Designing a minibinder for a DUF192 domain-containing protein

A tryptophan on a loop of the target, a bacterial DUF192 domain-containing protein, is the landmark of this site. The starting 94-residue minibinder surrounds it with side chains and extends across neighbouring strands, a helix and an arginine-bearing loop.

Target sequence: MPTRHVAIVDETTGRTLAAEARVAERFGERLRGLMFTARLRPGEGLVIVPCASIHMLGMRFPIDAVFFDRAGVVTKVVRGLRPWVGLAFAPRGTRGVAELPLGAAVETEAGHRLRFEPPL

Starting binder: DEKQKEAMKVLYKLFKAFAKKKDVDSPEVKAQIEKSAKEIVKILGLDVSVDQYVKALKLFLEHKDGKAFVEYIMNNPEEFKEEMENPKEELKEQ

The predicted pose of the binder on its target:
């Protein structure tokens, strides 16, 4: 069975953050993240749920990270997390994170509302 | 890519040492964190001091998610090696 995918829209700005983000829900998928992926193409991404932290160990490319709560409200944005050195922790209440290509979250801020299609 | 693989092998050695003691403050793990950080910074040319990277590795290993990841890798060593040597070109291939 293929892993499910969602589109991610920042409803506050009207921008699509990802057209086809893979959802990582299984324990192993959540832990591996993008560690074994050579690149993300524009419009791709990874949604890790549940998740409250990001490490960049083993990563090959930088990312933008958007943390969100159970209502889809952005709790934190970290732009340009660097391979191997990046580390981020989310505020309390965070449900998960969207890991996106560098630059994808340029206009997204904490407090913005995300929509997932189909819903998470 | 050869440097990425080399750095991943160093990281694996650190995980192995951590899994034995499960305590970042033990002398053995502290020594391995410092050694691994120095090697990874050098192999990859990371733009951080070794001291900064030691702190980052310690934070990772202390975090519940880091501990869970180490346990997973130690229970699935062949999977780790295979995926390290054959990374997916695109996310949808996973």
């Amino acid at each position: 069975m293929p892993t499910r995918h969602v589109a991610i829209v920042d409803e506050t700005t009207g921008r699509t953050l990802a057209a086809e983000a893979r959802v990582a829900e299984r324990f192993g998928e959540r832990l591996r993240g993008l560690m074994f992926t050579a690149r993300l193409r524009p419009g791709e991404g990874l949604v890790i749920v549940p998740c409250a932290s990001i490490h960049m160990l083993g990563m090959r490319f930088p990312i933008d990270a958007v943390f969100f709560d159970r209502a889809g409200v952005v709790t934190k944005v970290v732009r340009g997390l660097r391979p191997w050195v990046g580390l981020a922790f989310a505020p309390r209440g965070t449900r998960g994170v969207a890991e996106l290509p560098l630059g994808a979250a340029v206009e997204t801020e904490a407090g913005h509302r995300l929509r997932f299609e189909p819903p998470l | 890519d050869e440097k990425q693989k080399e750095a991943m092998k160093v990281l694996y050695k650190l995980f192995k040492a951590f899994a034995k003691k499960k305590d970042v403050d033990s002398p053995e793990v502290k020594a391995q964190i410092e050694k691994s950080a120095k090697e990874i910074v050098k192999i990859l040319g990371l733009d951080v001091s070794v001291d900064q990277y030691v702190k980052a590795l310690k934070l990772f290993l202390e975090h519940k998610d880091g501990k869970a990841f180490v346990e997973y890798i130690m229970n699935n060593p062949e999977e780790f090696k295979e995926e390290m040597e054959n990374p997916k070109e695109e996310l949808k291939e996973q």

Every structure and outcome here comes from computation, and none from an experiment. Each step mutates the binder and is compared with the parent, the best design so far.

1. What happens with E83L in helix 5, plus E90F and L91I in the tail? Prediction: computed binding goes down. In the parent, the two glutamates form salt bridges with target R32, R39 and R41, while L91 rests against target R22 and nearby leucines. The variant has no reliable pose, so the contacts cannot single out a cause.

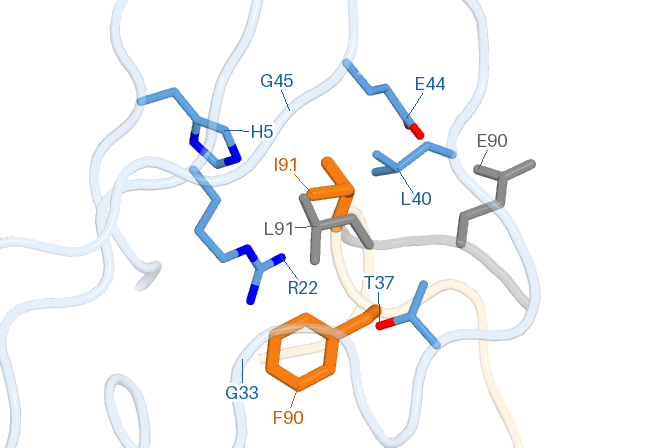
E90F and L91I near target R22, T37 and L40, with the variant overlaid on the parent's pose; in close-ups, old side chains are gray, new ones orange and target residues blue. Each close-up shows one of several predicted models, with close polar atoms joined by dashes; only those that persist from model to model count as bonds in the text.

2. How does the binder respond to L11A in helix 1, with E89R and L91V in the tail? Prediction: computed binding holds about level, and the parent stays. A11 gives up most of leucine's contact with target L57 and W84, R89 loses the salt bridge to target R39, and V91 keeps only target L40. Binder F15 now reaches target L57, which may compensate.

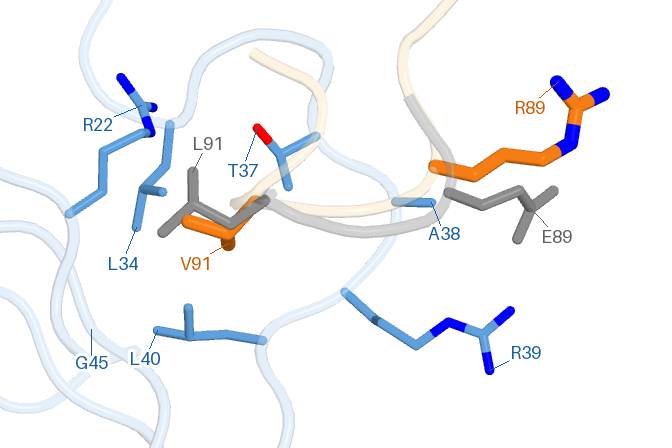
L91V and E89R beside target R22, A38, R39 and L40.

3. What about L46A in the loop after helix 2, with L59M and F60Y in helix 3? Prediction: there is no real change in computed binding, so none is kept. A46 withdraws from target W84 and only grazes V85. M59 trades target L87 for F89, while Y60 keeps target H55 and L57 and adds L87. These nonpolar gains and losses may cancel.

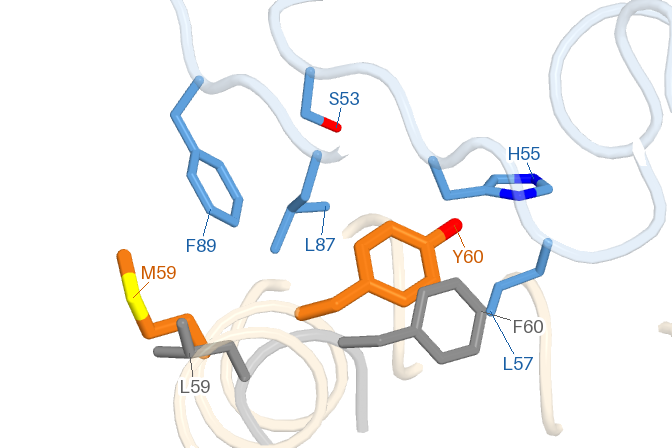
F60Y and L59M with target H55, L57, L87 and F89.

4. Suppose D1N, H63S, F80Q and K88R arrive together along the chain: what follows? Prediction: computed binding drops, and no dependable pose emerges. N1 lacks the charge that paired with target R60, and S63 and Q80 lack the rings that met target F89 and F36. K88 bonded through its backbone, which arginine could also do. The lost charge and rings are plausible causes.

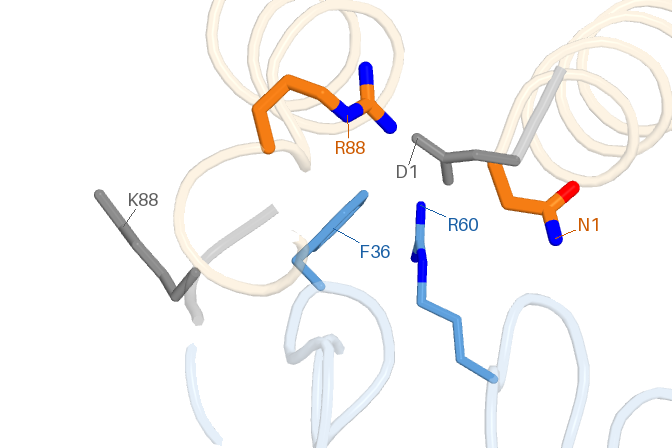
K88R and D1N near target F36 and R60, with the variant overlaid on the parent's pose.

5. What comes of A56R and L59Q in helix 3, combined with E83L and E90F? Prediction: computed binding goes up sharply, and all four enter the new parent. L83 exchanges a salt bridge with target R32 for packing against it and retains target F36. F90 leaves target R39 and R41 for R22, adding a backbone hydrogen bond. An arginine's long side chain can support such nonpolar neighbours. Q59 still meets target L87, which R56 only brushes. E83L and E90F also appeared in step 1, so their effect seems to depend on the accompanying mutations.

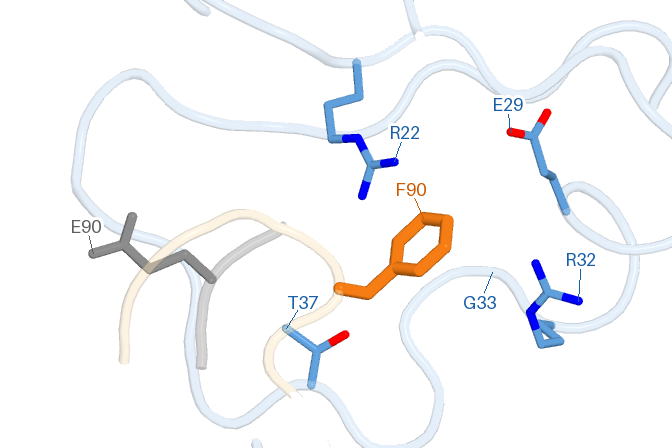
E90F near target R22, G33 and T37, with the old binder overlaid on the new pose.

6. How do A7D in helix 1, F60M in helix 3 and E93D in the tail fare? Prediction: computed binding falls steeply, without a trustworthy pose. A7 lay against target W84, probably a poor place for a charge. F60 covered target H55 and L57 with a ring that methionine lacks. E93 had no stable contact, making the other two likelier culprits.

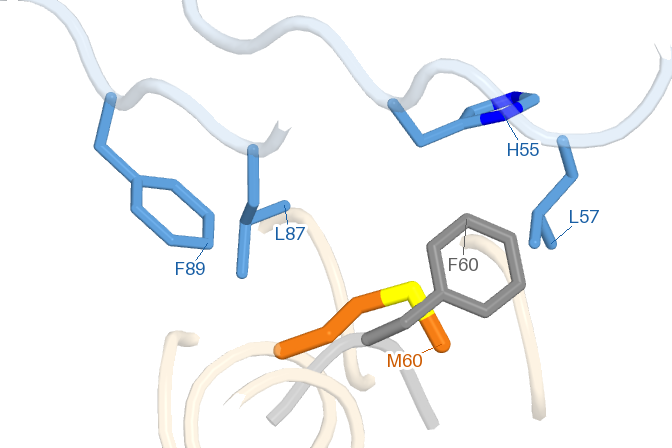
F60M beside target H55, L57 and L87.

7. What is the effect of V48I before helix 3, with D65M and F69V in helix 4? Prediction: computed binding goes up, and the parent takes all three. D65 hydrogen-bonded to target S53, whereas M65 stretches along target S53, I54 and H55. I48 stays on target V85. V69 keeps target L31 but releases M35 and H55. Methionine's wider coverage of the strand may explain the gain, though it is not tested alone.

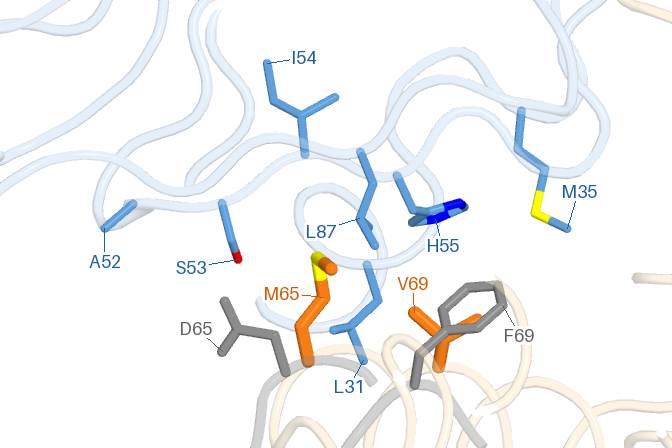
D65M and F69V with target L31, M35, S53, I54 and H55.

8. Where do L11F in helix 1, L83E in helix 5 and K88P in the tail lead? Prediction: to a large fall in computed binding. F11 meets target L57 and W84 as leucine did, and E83 restores the salt bridge to target R32. P88 loses backbone hydrogen bonds to target F36 and A38, and proline has no amide hydrogen to donate. That is the most visible loss, but the other mutations may contribute.

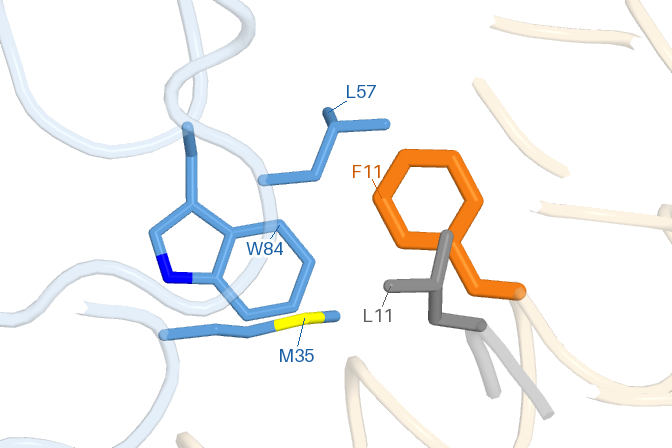
L11F among target M35, L57 and W84.

9. What do Q4N and L11W in helix 1 do alongside F80K and E93R? Prediction: computed binding goes far down, and the pose becomes uncertain. Shorter N4 may miss glutamine's hydrogen bonds to target G58 and W84. W11 adds bulk beside target L57 and W84, and K80 puts a charge where a ring met target F36. Any of these could hurt; position 93 had no lasting contact to lose.

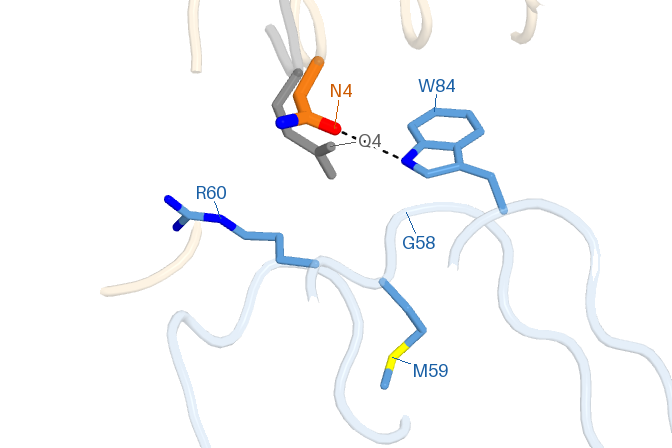
Q4N with target G58, R60 and W84.

10. What results from I40W, L57M and F80W in helices 2, 3 and 5, plus F90K? Prediction: computed binding is roughly unchanged, and the parent stands. W40 stays on target W84, binder M57 stays on target L57, and W80 adds target M35 to F36. K90 gives up the broad contact F90 has in this parent, including target R22, L34 and L46. Either that contact is dispensable or gains elsewhere offset it.

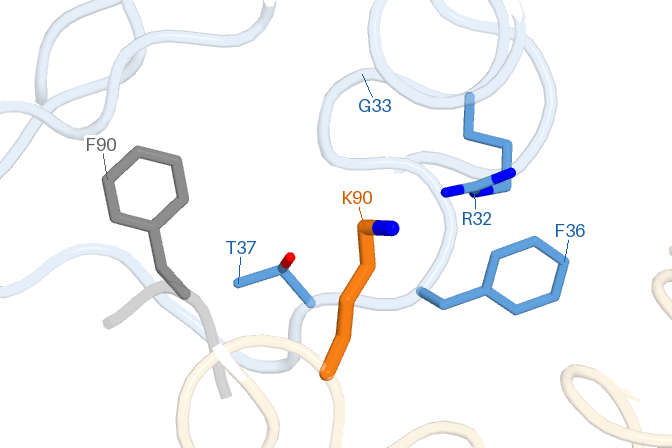
F90K near target G33, F36 and T37, with the old binder overlaid on the new pose.

11. How about L11Y and F15Y in helix 1, with D47Q in the loop after helix 2? Prediction: computed binding drops heavily, leaving no credible pose. Both tyrosines bring hydroxyl groups toward nonpolar target L57, and Y11 is also bulkier than the leucine beside target W84. D47 bonded to target R82 through its backbone. Crowding or poorly satisfied polar groups are possible explanations.

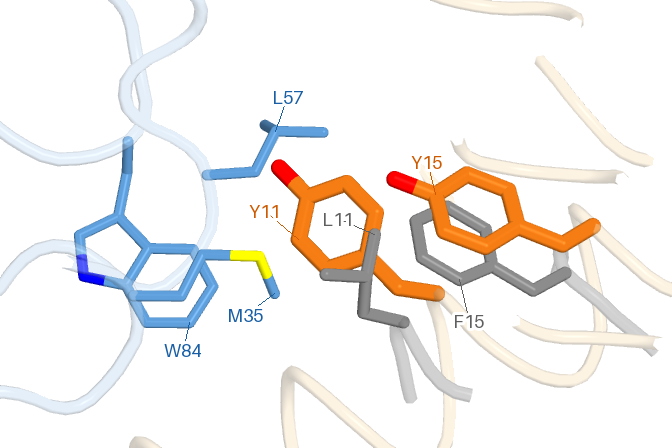
L11Y and F15Y near target M35, L57 and W84.

12. What follows from Q4M and F18Y in helix 1, with V69F in helix 4? Prediction: up goes computed binding, and all three carry forward. M4 gives up glutamine's hydrogen bonds but lies against target G58, R60 and W84. F69 regains target M35 and H55, suggesting that step 7 gained despite F69V. Like F18, Y18 has no regular target contact. Fuller nonpolar coverage is the likely benefit.

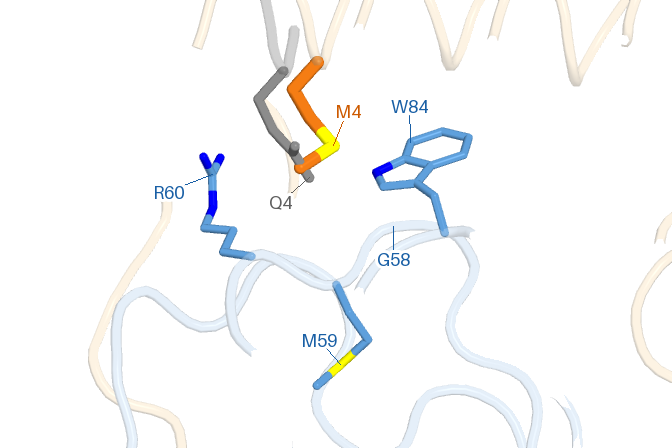
Q4M beside target G58, R60 and W84.

13. What happens when A7Q, Y53F and M65H alter helices 1, 3 and 4? Prediction: computed binding goes down a long way. Q7 scarcely reaches target W84. F53 still touches that tryptophan but lacks the hydroxyl that bonded to its backbone. H65 replaces packing along target S53, I54 and H55 with a hydrogen bond to S53. Both the tryptophan loop and the strand appear less well held.

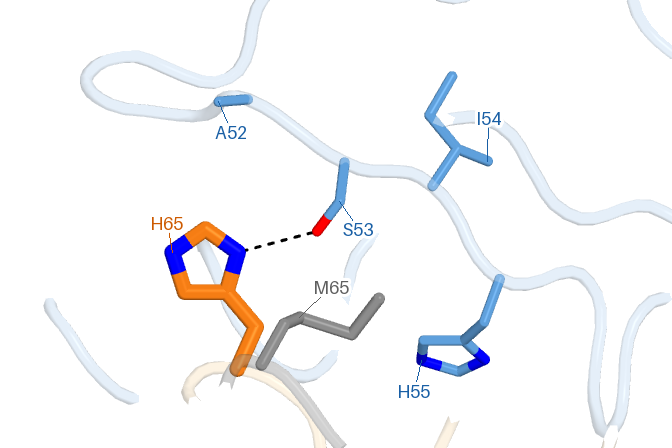
M65H with target S53, I54 and H55.

14. How do R56A in helix 3, L83E and L91I work together? Prediction: the result is a steep decline in computed binding. In this parent, R56 hydrogen-bonds to the backbone of target V85 and lies against L87; alanine largely loses both. I91 keeps target E44 but leaves R22. E83 recovers its salt bridge to target R32, which, as in step 8, does not rescue the design.

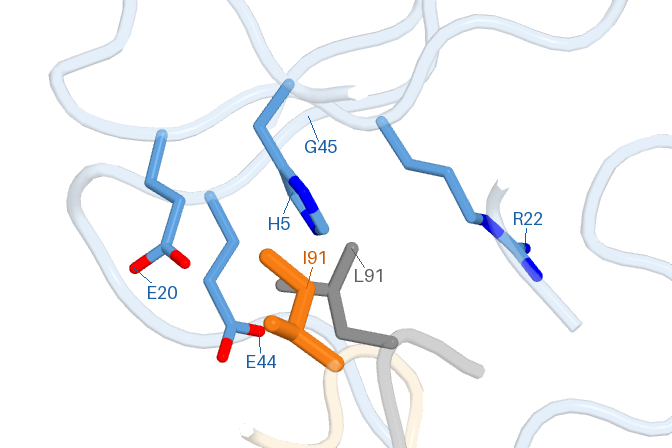
L91I near target E20, R22 and E44.

15. What is the outcome of L11F, L46E after helix 2, and M65I in helix 4? Prediction: computed binding sinks far below the parent's, with no convincing pose. Binder L46 rested on target W84 and V85. Alanine was tolerated there in step 3, so glutamate's charge is more suspect than the loss of leucine. F11 adds bulk, and branched I65 may not follow the target strand as methionine does.

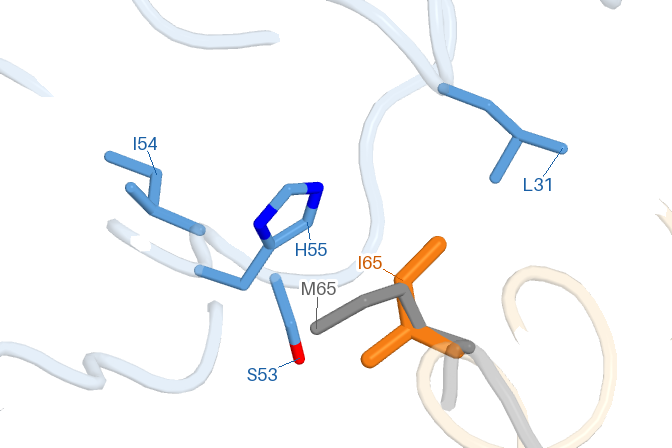
M65I beside target S53, I54 and H55.

16. What do M8W and L11W in helix 1 bring, together with E89K? Prediction: they send computed binding sharply down. W8 keeps target F36 but swaps W84 for M35. W11 retains target L57 and W84, yet binder I40 and Y53 stop packing on W84, which suggests crowding. K89 also forfeits salt bridges to target R39 and R41, although reversing this charge was tolerated in step 2.

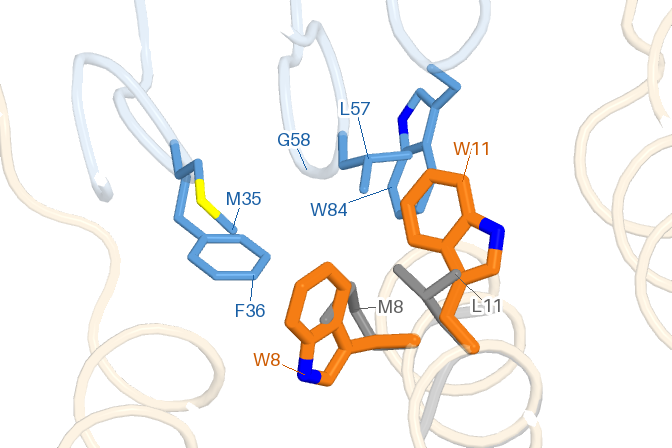
M8W and L11W among target M35, F36, L57 and W84.

17. What about L44Q in helix 2, R56E in helix 3 and E89G in the tail? Prediction: computed binding goes down substantially. The pose shifts. Q44 keeps touching target W84 and adds a hydrogen bond to it, but E56 cannot donate arginine's bond to the target V85 backbone. G89 loses the salt bridges to target R39 and R41. Those losses probably outweigh the new bond.

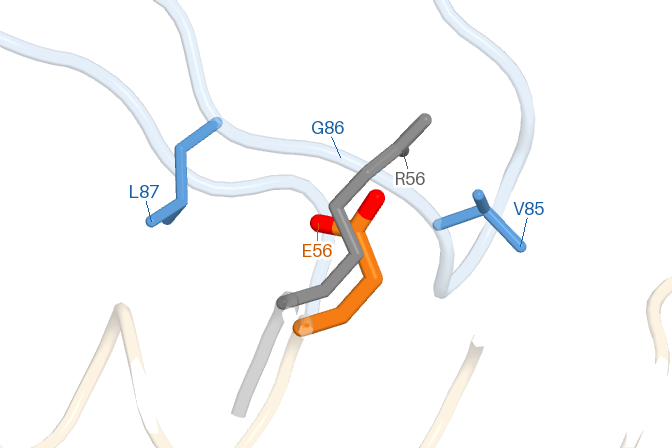
R56E with target V85, G86 and L87.

18. Where do M65T in helix 4, L83W in helix 5, and P87S and E89V in the tail leave the design? Prediction: computed binding goes down. T65 trades methionine's packing for a hydrogen bond to target S53. W83 adds target L31 and R32, but binder Y72, E79 and F80 lose their contacts with R32, perhaps displaced. S87 moves from target R60 to A38, and V89 replaces its salt bridges with contacts to target R22 and T37.

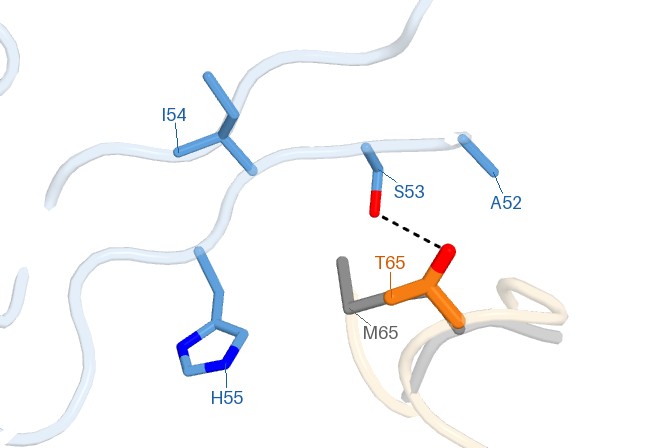
M65T beside target S53, I54 and H55.

The best design is the one from step 12. Its modelled interface is confident, and its computed binding is far above that of the start. It carries Q4M, F18Y, V48I, A56R, L59Q, D65M, E83L and E90F, with F69 restored.

Final binder: DEKMKEAMKVLYKLFKAYAKKKDVDSPEVKAQIEKSAKEIVKILGLDISVDQYVKRLKQFLEHKMGKAFVEYIMNNPEEFKELMENPKEFLKEQ

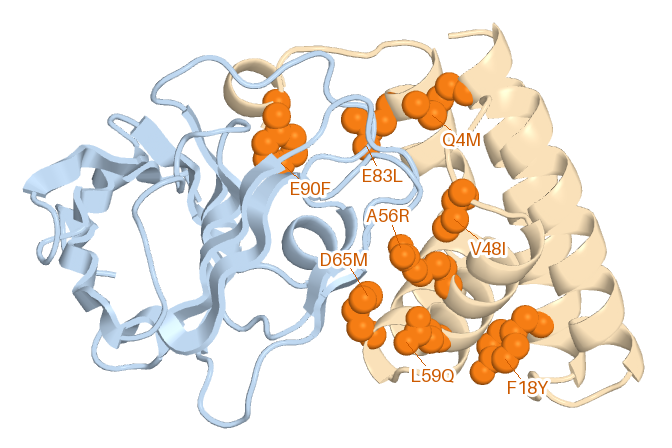
The final complex, with the target pale blue, the binder pale orange and side chains that differ from the start as orange spheres.

What does this target want? Because mutations came in groups, each preference is an inference. Around target W84 and V85, the predictions favor a mostly nonpolar enclosure of modest side chains: binder M4, A7, M8, L11, I40, L44, L46 and I48. Binder Y53 and R56 add hydrogen bonds to that loop's backbone.

Along target S53 to L57, they favor methionine at binder position 65 and an aromatic ring at 60. Binder F69, Y72, F80 and L83 supply rings and a leucine for the target's L31, R32, M35 and F36. In the tail, binder E89 pairs with target R39 and R41 while F90 and L91 lie against R22, though each of these three was replaced in a step that held level.

The predictions disfavor aromatic residues at binder position 11, acids at 7 and 46, removal of R56, polar or branched replacements for M65, and proline at 88. They also lean toward leucine at 83 over a glutamate salt bridge.